Q: What is the target?

A: It is a YbjN domain-containing protein from Gloeobacterales, possibly just one domain of it.

Q: Here are the target and an 84-residue minibinder.

Target: MTTHAGSVSSEELQLSTHREEVEAVIDSLAVEGSVRFTQLPESDQGLMWIFKYGTVRVFVVMSGETDDDTLTIWAPVLKLPVAPDKSTALFEQLLRSNWLETWEARFCLREDEVALHTMRTLDSIDPAEISRAITIVATLADEYDEVLIEQFGGGAP

Starting binder: NELSEEELEEEFEKFFSSFDLSDEEIEILRKIAFADSDEDISLEDAISGRSILDKVLDSGKGGEIRKGKKVFLRIMRKIQRRLR

Modelled complex:
């Protein structure tokens, strides 16, 4: 089966399939020439892509090749700190938006940044779910990045 | 910011012409986009609209989605609010 790629293991075939699906979505979204790909330093199986979409950078990570591994996507939109008297209002708005405004994504704090984020296992994931997850995070981040900084201050990530 | 109703109609038509959607699918999305309140959207239309947006998201046309993001996100949010 080497002529059909059938000699690859089940896990290797699955990762190659999901990796290709991720790459196709990124290519459809990314500013030309902006895609960066790397292997994660603490995992021989972990992969990371970084690309620009409109005004934001989007990060996509596959932690490994198995069904228990994860697809994680995030896009920073605002760098903290904001003025102390605006901090509570910012975080309340983010939490309220998470309820009805962010589809399958959510606002999170990661280090000193507000980011749009989603994560799930690779188990039973299909190409439409991969496409939806990446596109939603990218599109929401592109919509919110300037809006949040304009309203609350902080820095561009 | 917010689109006027005239701007919404123009952007809606321009955006969804880029995708391989039937007239019936487009009409469902139109009913969602122009509903006066989220409760005016039937559950059947919201469920169908979610499936139609999945096709848009799976189209490989991310650049077109960015161009029409205001219309896309408006419909997505109305569906989410209706299905909560």
């Amino acid at each position: 089966m080497t002529t059909h790629a059938g000699s690859v293991s089940s896990e290797e075939l699955q990762l190659s399939t999901h990796r290709e699906e991720v790459e196709a979505v990124i290519d459809s979204l990314a500013v030309e020439g902006s895609v960066r790909f790397t292997q994660l330093p603490e995992s021989d199986q972990g992969l990371m892509w970084i690309f620009k979409y409109g005004t934001v950078r989007v990060f996509v990570v596959m932690s490994g090749e198995t069904d228990d591994d994860t697809l994680t996507i995030w896009a920073p939109v605002l760098k903290l700190p904001v003025a102390p008297d605006k901090s509570t209002a910012l975080f309340e708005q983010l939490l309220r938006s998470n309820w009805l405004e962010t589809w399958e994504a959510r606002f999170c704090l990661r280090e000193d940044e507000v980011a749009l984020h989603t994560m799930r296992t690779l188990d039973s994931i299909d190409p439409a779910e991969i496409s939806r997850a990446i596109t939603i995070v990218a599109t929401l981040a592109d919509e919110y990045d300037e809006v949040l900084i304009e309203q609350f201050g902080g820095g561009a990530p | 910011n917010e689109l006027s109703e005239e701007e919404l109609e123009e952007e809606f038509e321009k955006f969804f012409s880029s995708f391989d959607l039937s007239d019936e699918e487009i009409e469902i999305l139109r009913k969602i986009a122009f509903a006066d309140s989220d409760e005016d959207i039937s559950l059947e239309d919201a469920i169908s609209g979610r499936s139609i947006l999945d096709k848009v998201l799976d189209s490989g046309k991310g650049g077109e989605i960015r161009k029409g993001k205001k219309v896309f996100l408006r419909i997505m949010r109305k569906i989410q609010r209706r299905l909560r």

Where is the site?

A: It is mostly helical, spanning the target's Ala24 to Ala30, Asn98 to Trp103 and Ala128 to Tyr144, plus the region around Tyr53. All structures and binding changes here are computed, not measured. Each design mutates the parent sequence, the best binder so far.

Q: The binder's Arg77, in helix 4, lies against target Glu101 and Tyr144, with a salt bridge to the first and a hydrogen bond to the second. What does R77K do?

A: Predicted affinity is about the same, so the parent sequence stays. Lysine still touches Glu101 and hydrogen-bonds to Tyr144, suggesting the lost salt bridge is dispensable.

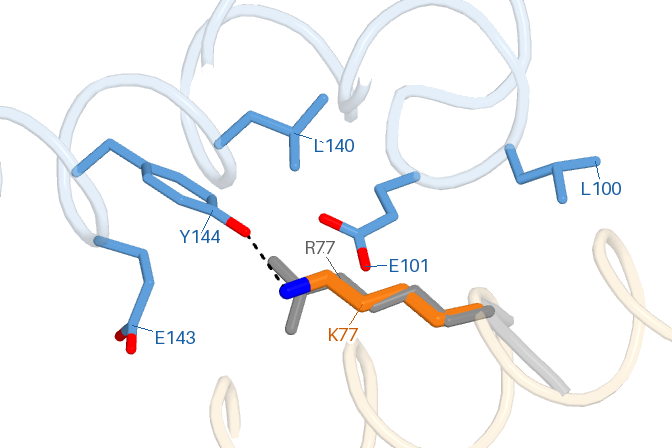
R77K near target Glu101 and Tyr144, with the old side chain gray, the new one orange and target residues blue. Only one of the repeated predictions is pictured each time, with dashes for its possible hydrogen bonds; the description keeps to bonds found in a majority of the models.

Q: A turn along, Arg81 rests on target Leu100 and pairs with Glu101. What about R81E?

A: Computed binding goes down sharply, and no reliable pose emerges. The mutation probably turns attraction to Glu101 into repulsion.

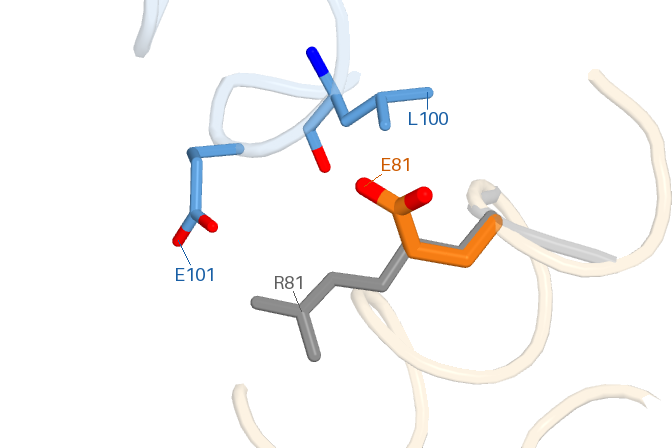
R81E, laid onto the parent sequence's pose, beside target Leu100 and Glu101.

Q: Leu73, midway along helix 4, nestles against target Thr139, Leu140 and Glu143. How does L73F fare?

A: Predicted affinity is far lower, with the binder's placement uncertain. A rigid aromatic ring may not fit where leucine does.

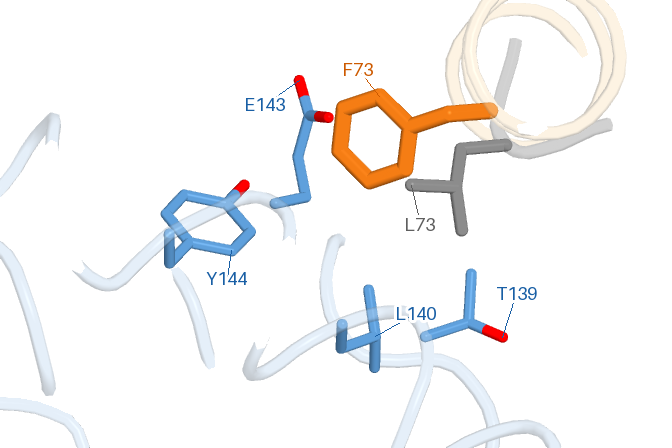
L73F among target Thr139, Leu140, Glu143 and Tyr144.

Q: Gly60, in the loop before helix 4, grazes target Ser28. What happens with G60S?

A: Computed binding is essentially unchanged, and the mutation is not kept. Serine also just brushes Ser28, perhaps being too short to add anything.

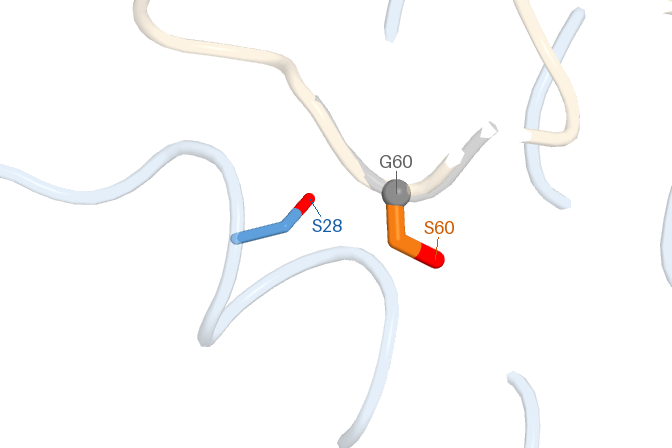
G60S beside target Ser28.

Q: Phe72 in helix 4 has only slight contact with target Ile136. And F72Y?

A: This design has much lower predicted affinity and no dependable pose. So faint a contact does not explain that, though the added hydroxyl might disturb the binder's own packing.

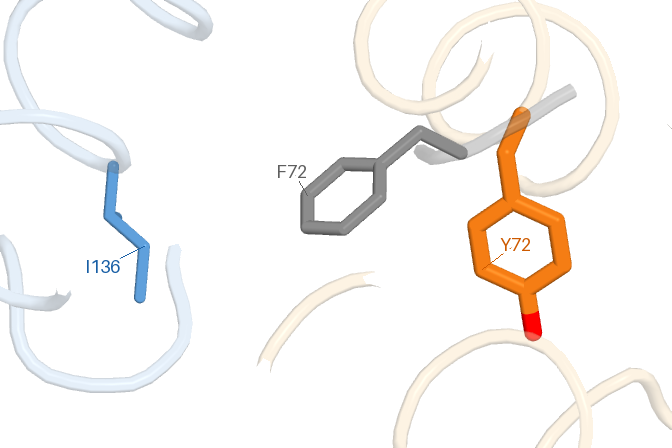
F72Y near target Ile136.

Q: Met76, on the same helix, leans on target Trp103. What does M76F give?

A: Computed binding goes down a long way. Phenylalanine keeps Trp103 and also reaches Ile136, so the contacts do not account for the drop. Methionine's flexibility may matter.

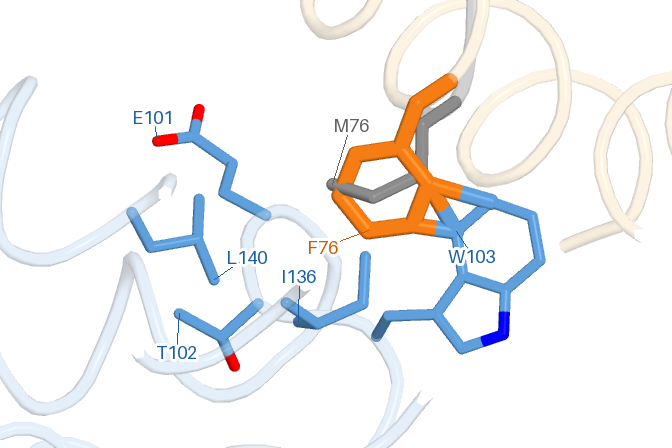
M76F with target Trp103, Ile136 and Leu140.

Q: Back at Arg77, next to target Glu101 and Tyr144, what about R77E?

A: Predicted affinity ends up far lower, without a trustworthy pose. Since lysine is tolerated, the likely problem is negative charge facing Glu101.

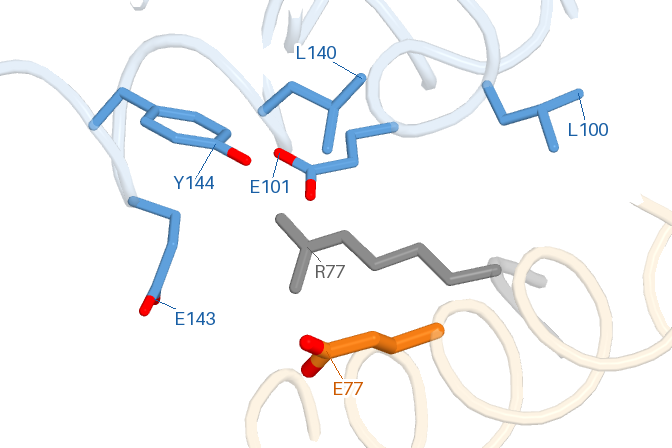
R77E near target Glu101, Glu143 and Tyr144.

Q: Asp54 in helix 3 forms a salt bridge with target Arg132. How does D54E do?

A: Computed binding holds about level, leaving the parent sequence in place. Glutamate keeps the bridge and lies against Arg132, while binder Arg77 gains a hydrogen bond to the target's Glu101 backbone. Either acid seems to serve.

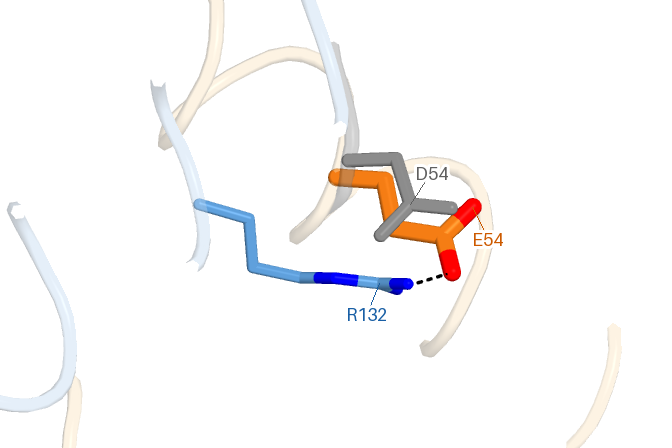
D54E beside target Arg132.

Q: Leu57, also in helix 3, sits against target Arg132 and Thr135, and its backbone hydrogen-bonds to Ser131. What follows from L57Q?

A: Predicted affinity is lower. Glutamine retains only the Arg132 contact, although binder Arg77 again bonds to the target's Glu101 backbone. This spot probably prefers a nonpolar side chain.

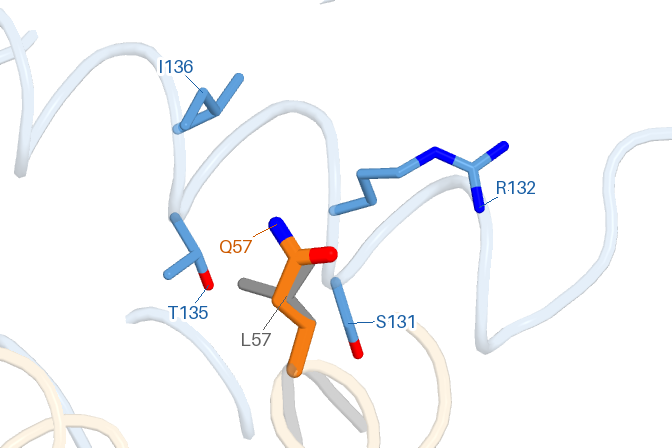
L57Q with target Ser131, Arg132 and Thr135.

Q: Ile65, early in helix 4, touches target Thr135. What does I65P do?

A: Computed binding goes down. Proline merely skims target Tyr53, Thr135 and Thr139, and binder Leu73 loses target Leu140. New contacts, from binder Lys69 to target Thr139 and Glu143 and from binder Gln80 to the target's Glu101 backbone, do not compensate. Proline lacks a backbone NH and may distort the helix.

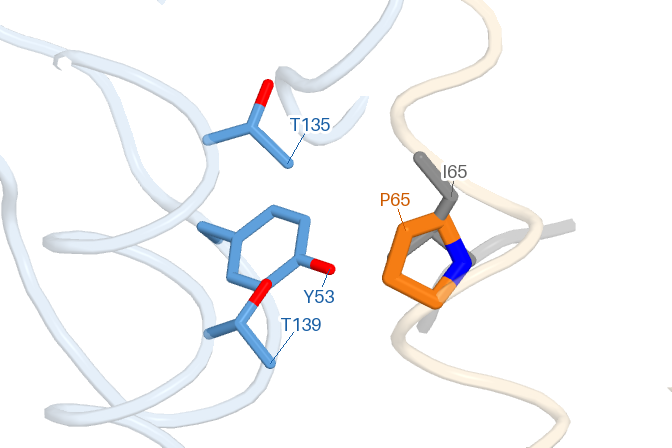
I65P near target Tyr53, Thr135 and Thr139.

Q: Gly63, near the start of that helix, makes a backbone-to-backbone hydrogen bond with target Ser28. What about G63S?

A: Predicted affinity hardly moves, so glycine stays. The bond persists, presumably because it needs no particular side chain.

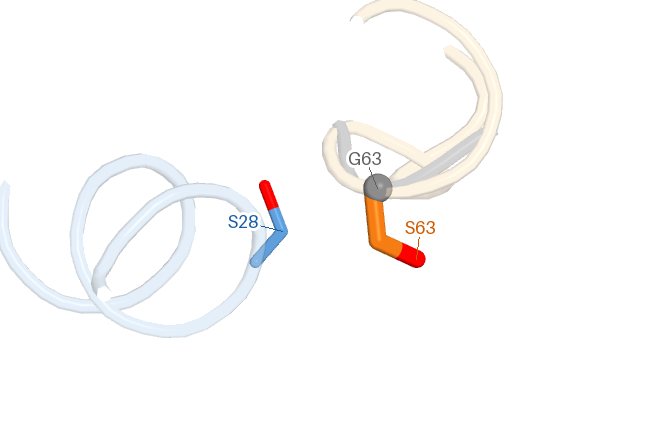
G63S beside target Ser28.

Q: Returning to Leu57, which meets target Ser131, Arg132 and Thr135, how does L57K fare?

A: Computed binding goes down steeply, and the pose becomes unreliable. Like glutamine, lysine gives up leucine's nonpolar tip, and its charge may also repel Arg132.

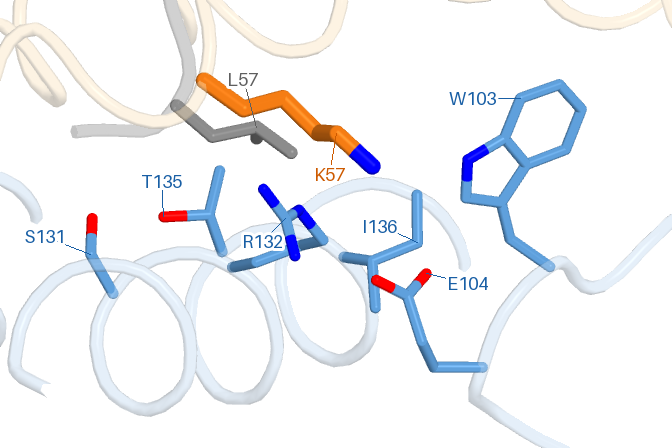
L57K among target Ser131, Arg132, Thr135 and Ile136.

Q: And G63K, at the glycine whose backbone bonds to target Ser28?

A: Predicted affinity is higher, and this design becomes the parent sequence. Lysine trades that bond for one to the backbone of target Ala30, probably through reach that glycine and serine lack. The binder's Gly62 backbone now bonds to target Tyr53, and binder Arg66 and Lys69 settle against target Asp142 and Glu143, respectively. These shifts may contribute, even though binder Ile65 leaves target Thr135 and binder Arg84 leaves target Leu100.

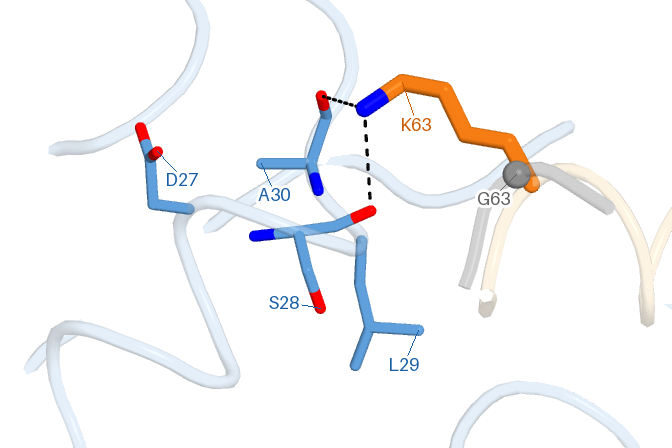
G63K beside target Asp27, Ser28, Leu29 and Ala30.

Q: With Lys63 in place, what does G60Q do to the loop glycine that grazes target Ser28?

A: Computed binding goes up, so the mutation joins the parent sequence. Glutamine lies against target Val25, apparently spanning a gap that the smaller residues leave open.

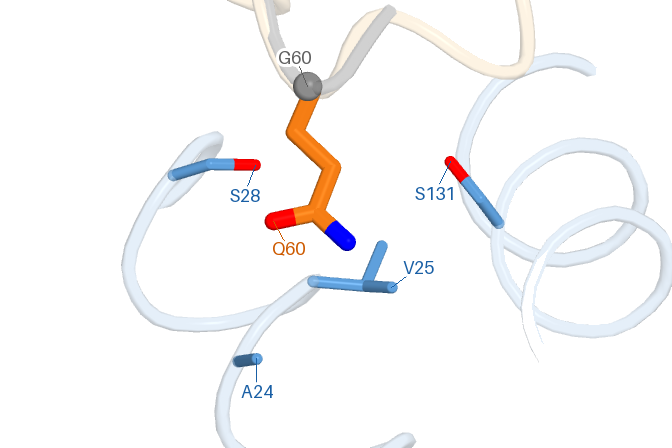
G60Q near target Ala24, Val25 and Ser28.

Q: Lys70 in helix 4 forms a salt bridge with target Glu143. What happens with K70Q?

A: Predicted affinity is much lower, and the mutation is dropped. Glutamine makes no lasting target contact, so the missing charge pair is the likely cause. Elsewhere, binder Lys69 gains target Thr139 and binder Asp54 moves away from the like-charged target Glu104, while binder Asp58 and Arg66 lose packing against target Arg132 and Asp142, respectively.

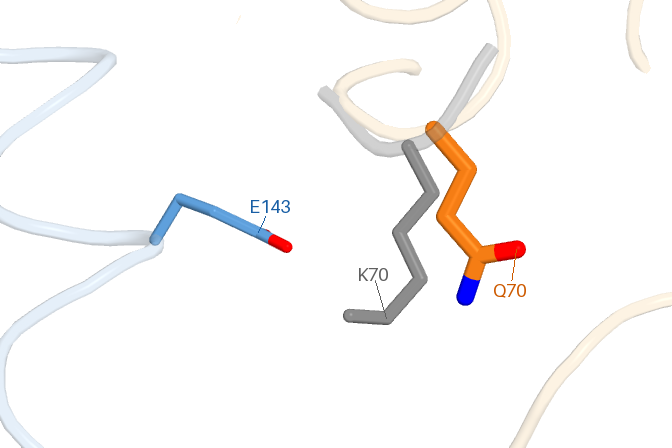
K70Q beside target Glu143.

Q: Asp58 in helix 3 now touches target Ala128 and Arg132, with a salt bridge to the arginine. What about D58E?

A: Computed binding goes up, giving a new parent sequence. Glutamate has the same partners, so its own contacts do not explain the gain. Binder Asp54 no longer sits close to target Glu104, which may relieve repulsion, though binder Arg50 also loses its salt bridge to that glutamate.

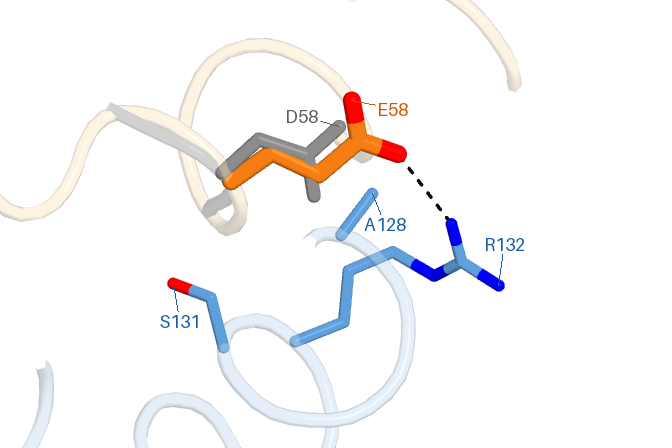
D58E with target Ala128, Ser131 and Arg132.

Q: Which design is best overall?

A: The one carrying G63K, G60Q and D58E. Its predicted affinity is far higher than the starting binder's, and its interface is modelled with confidence.

Final binder: NELSEEELEEEFEKFFSSFDLSDEEIEILRKIAFADSDEDISLEDAISGRSILDKVLESQKGKEIRKGKKVFLRIMRKIQRRLR

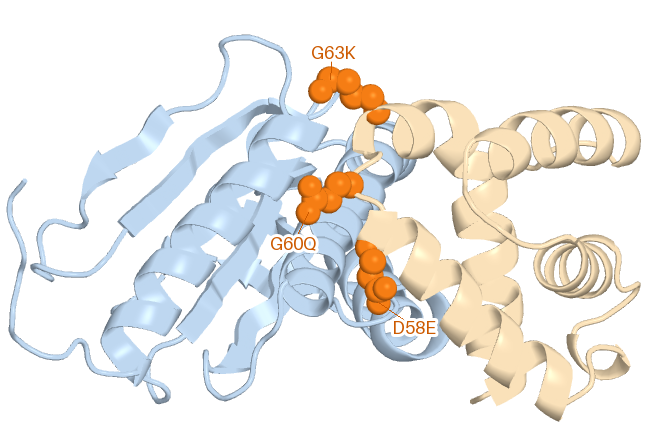
The final complex, with the target pale blue, the binder pale orange and side chains that differ from the start as orange spheres.

Q: What does this target want from a binder?

A: The predictions favor positive charge along helix 4, facing the target's acids. Binder Arg66, Lys69 and Lys70 meet target Asp142 and Glu143, while Arg81 and either arginine or lysine at 77 face target Glu101. Avoid neutralizing position 70 or placing an acid at 77 or 81.

Nonpolar, nonaromatic side chains are favored for packing: binder Leu57 against target Thr135, Leu73 against target Thr139 and Leu140, and Met76 against target Trp103. Binder Ile79 and Gln80 also meet that tryptophan, though neither is varied here. Avoid glutamine or lysine at 57, phenylalanine at 73 or 76, tyrosine at 72 and proline at 65.

Around target Arg132, the predictions favor acids, with either one at binder position 54 and glutamate at 58. At the edge of the site they favor long polar side chains, with binder Gln60 reaching target Val25 and binder Lys63 reaching the backbone of target Ala30.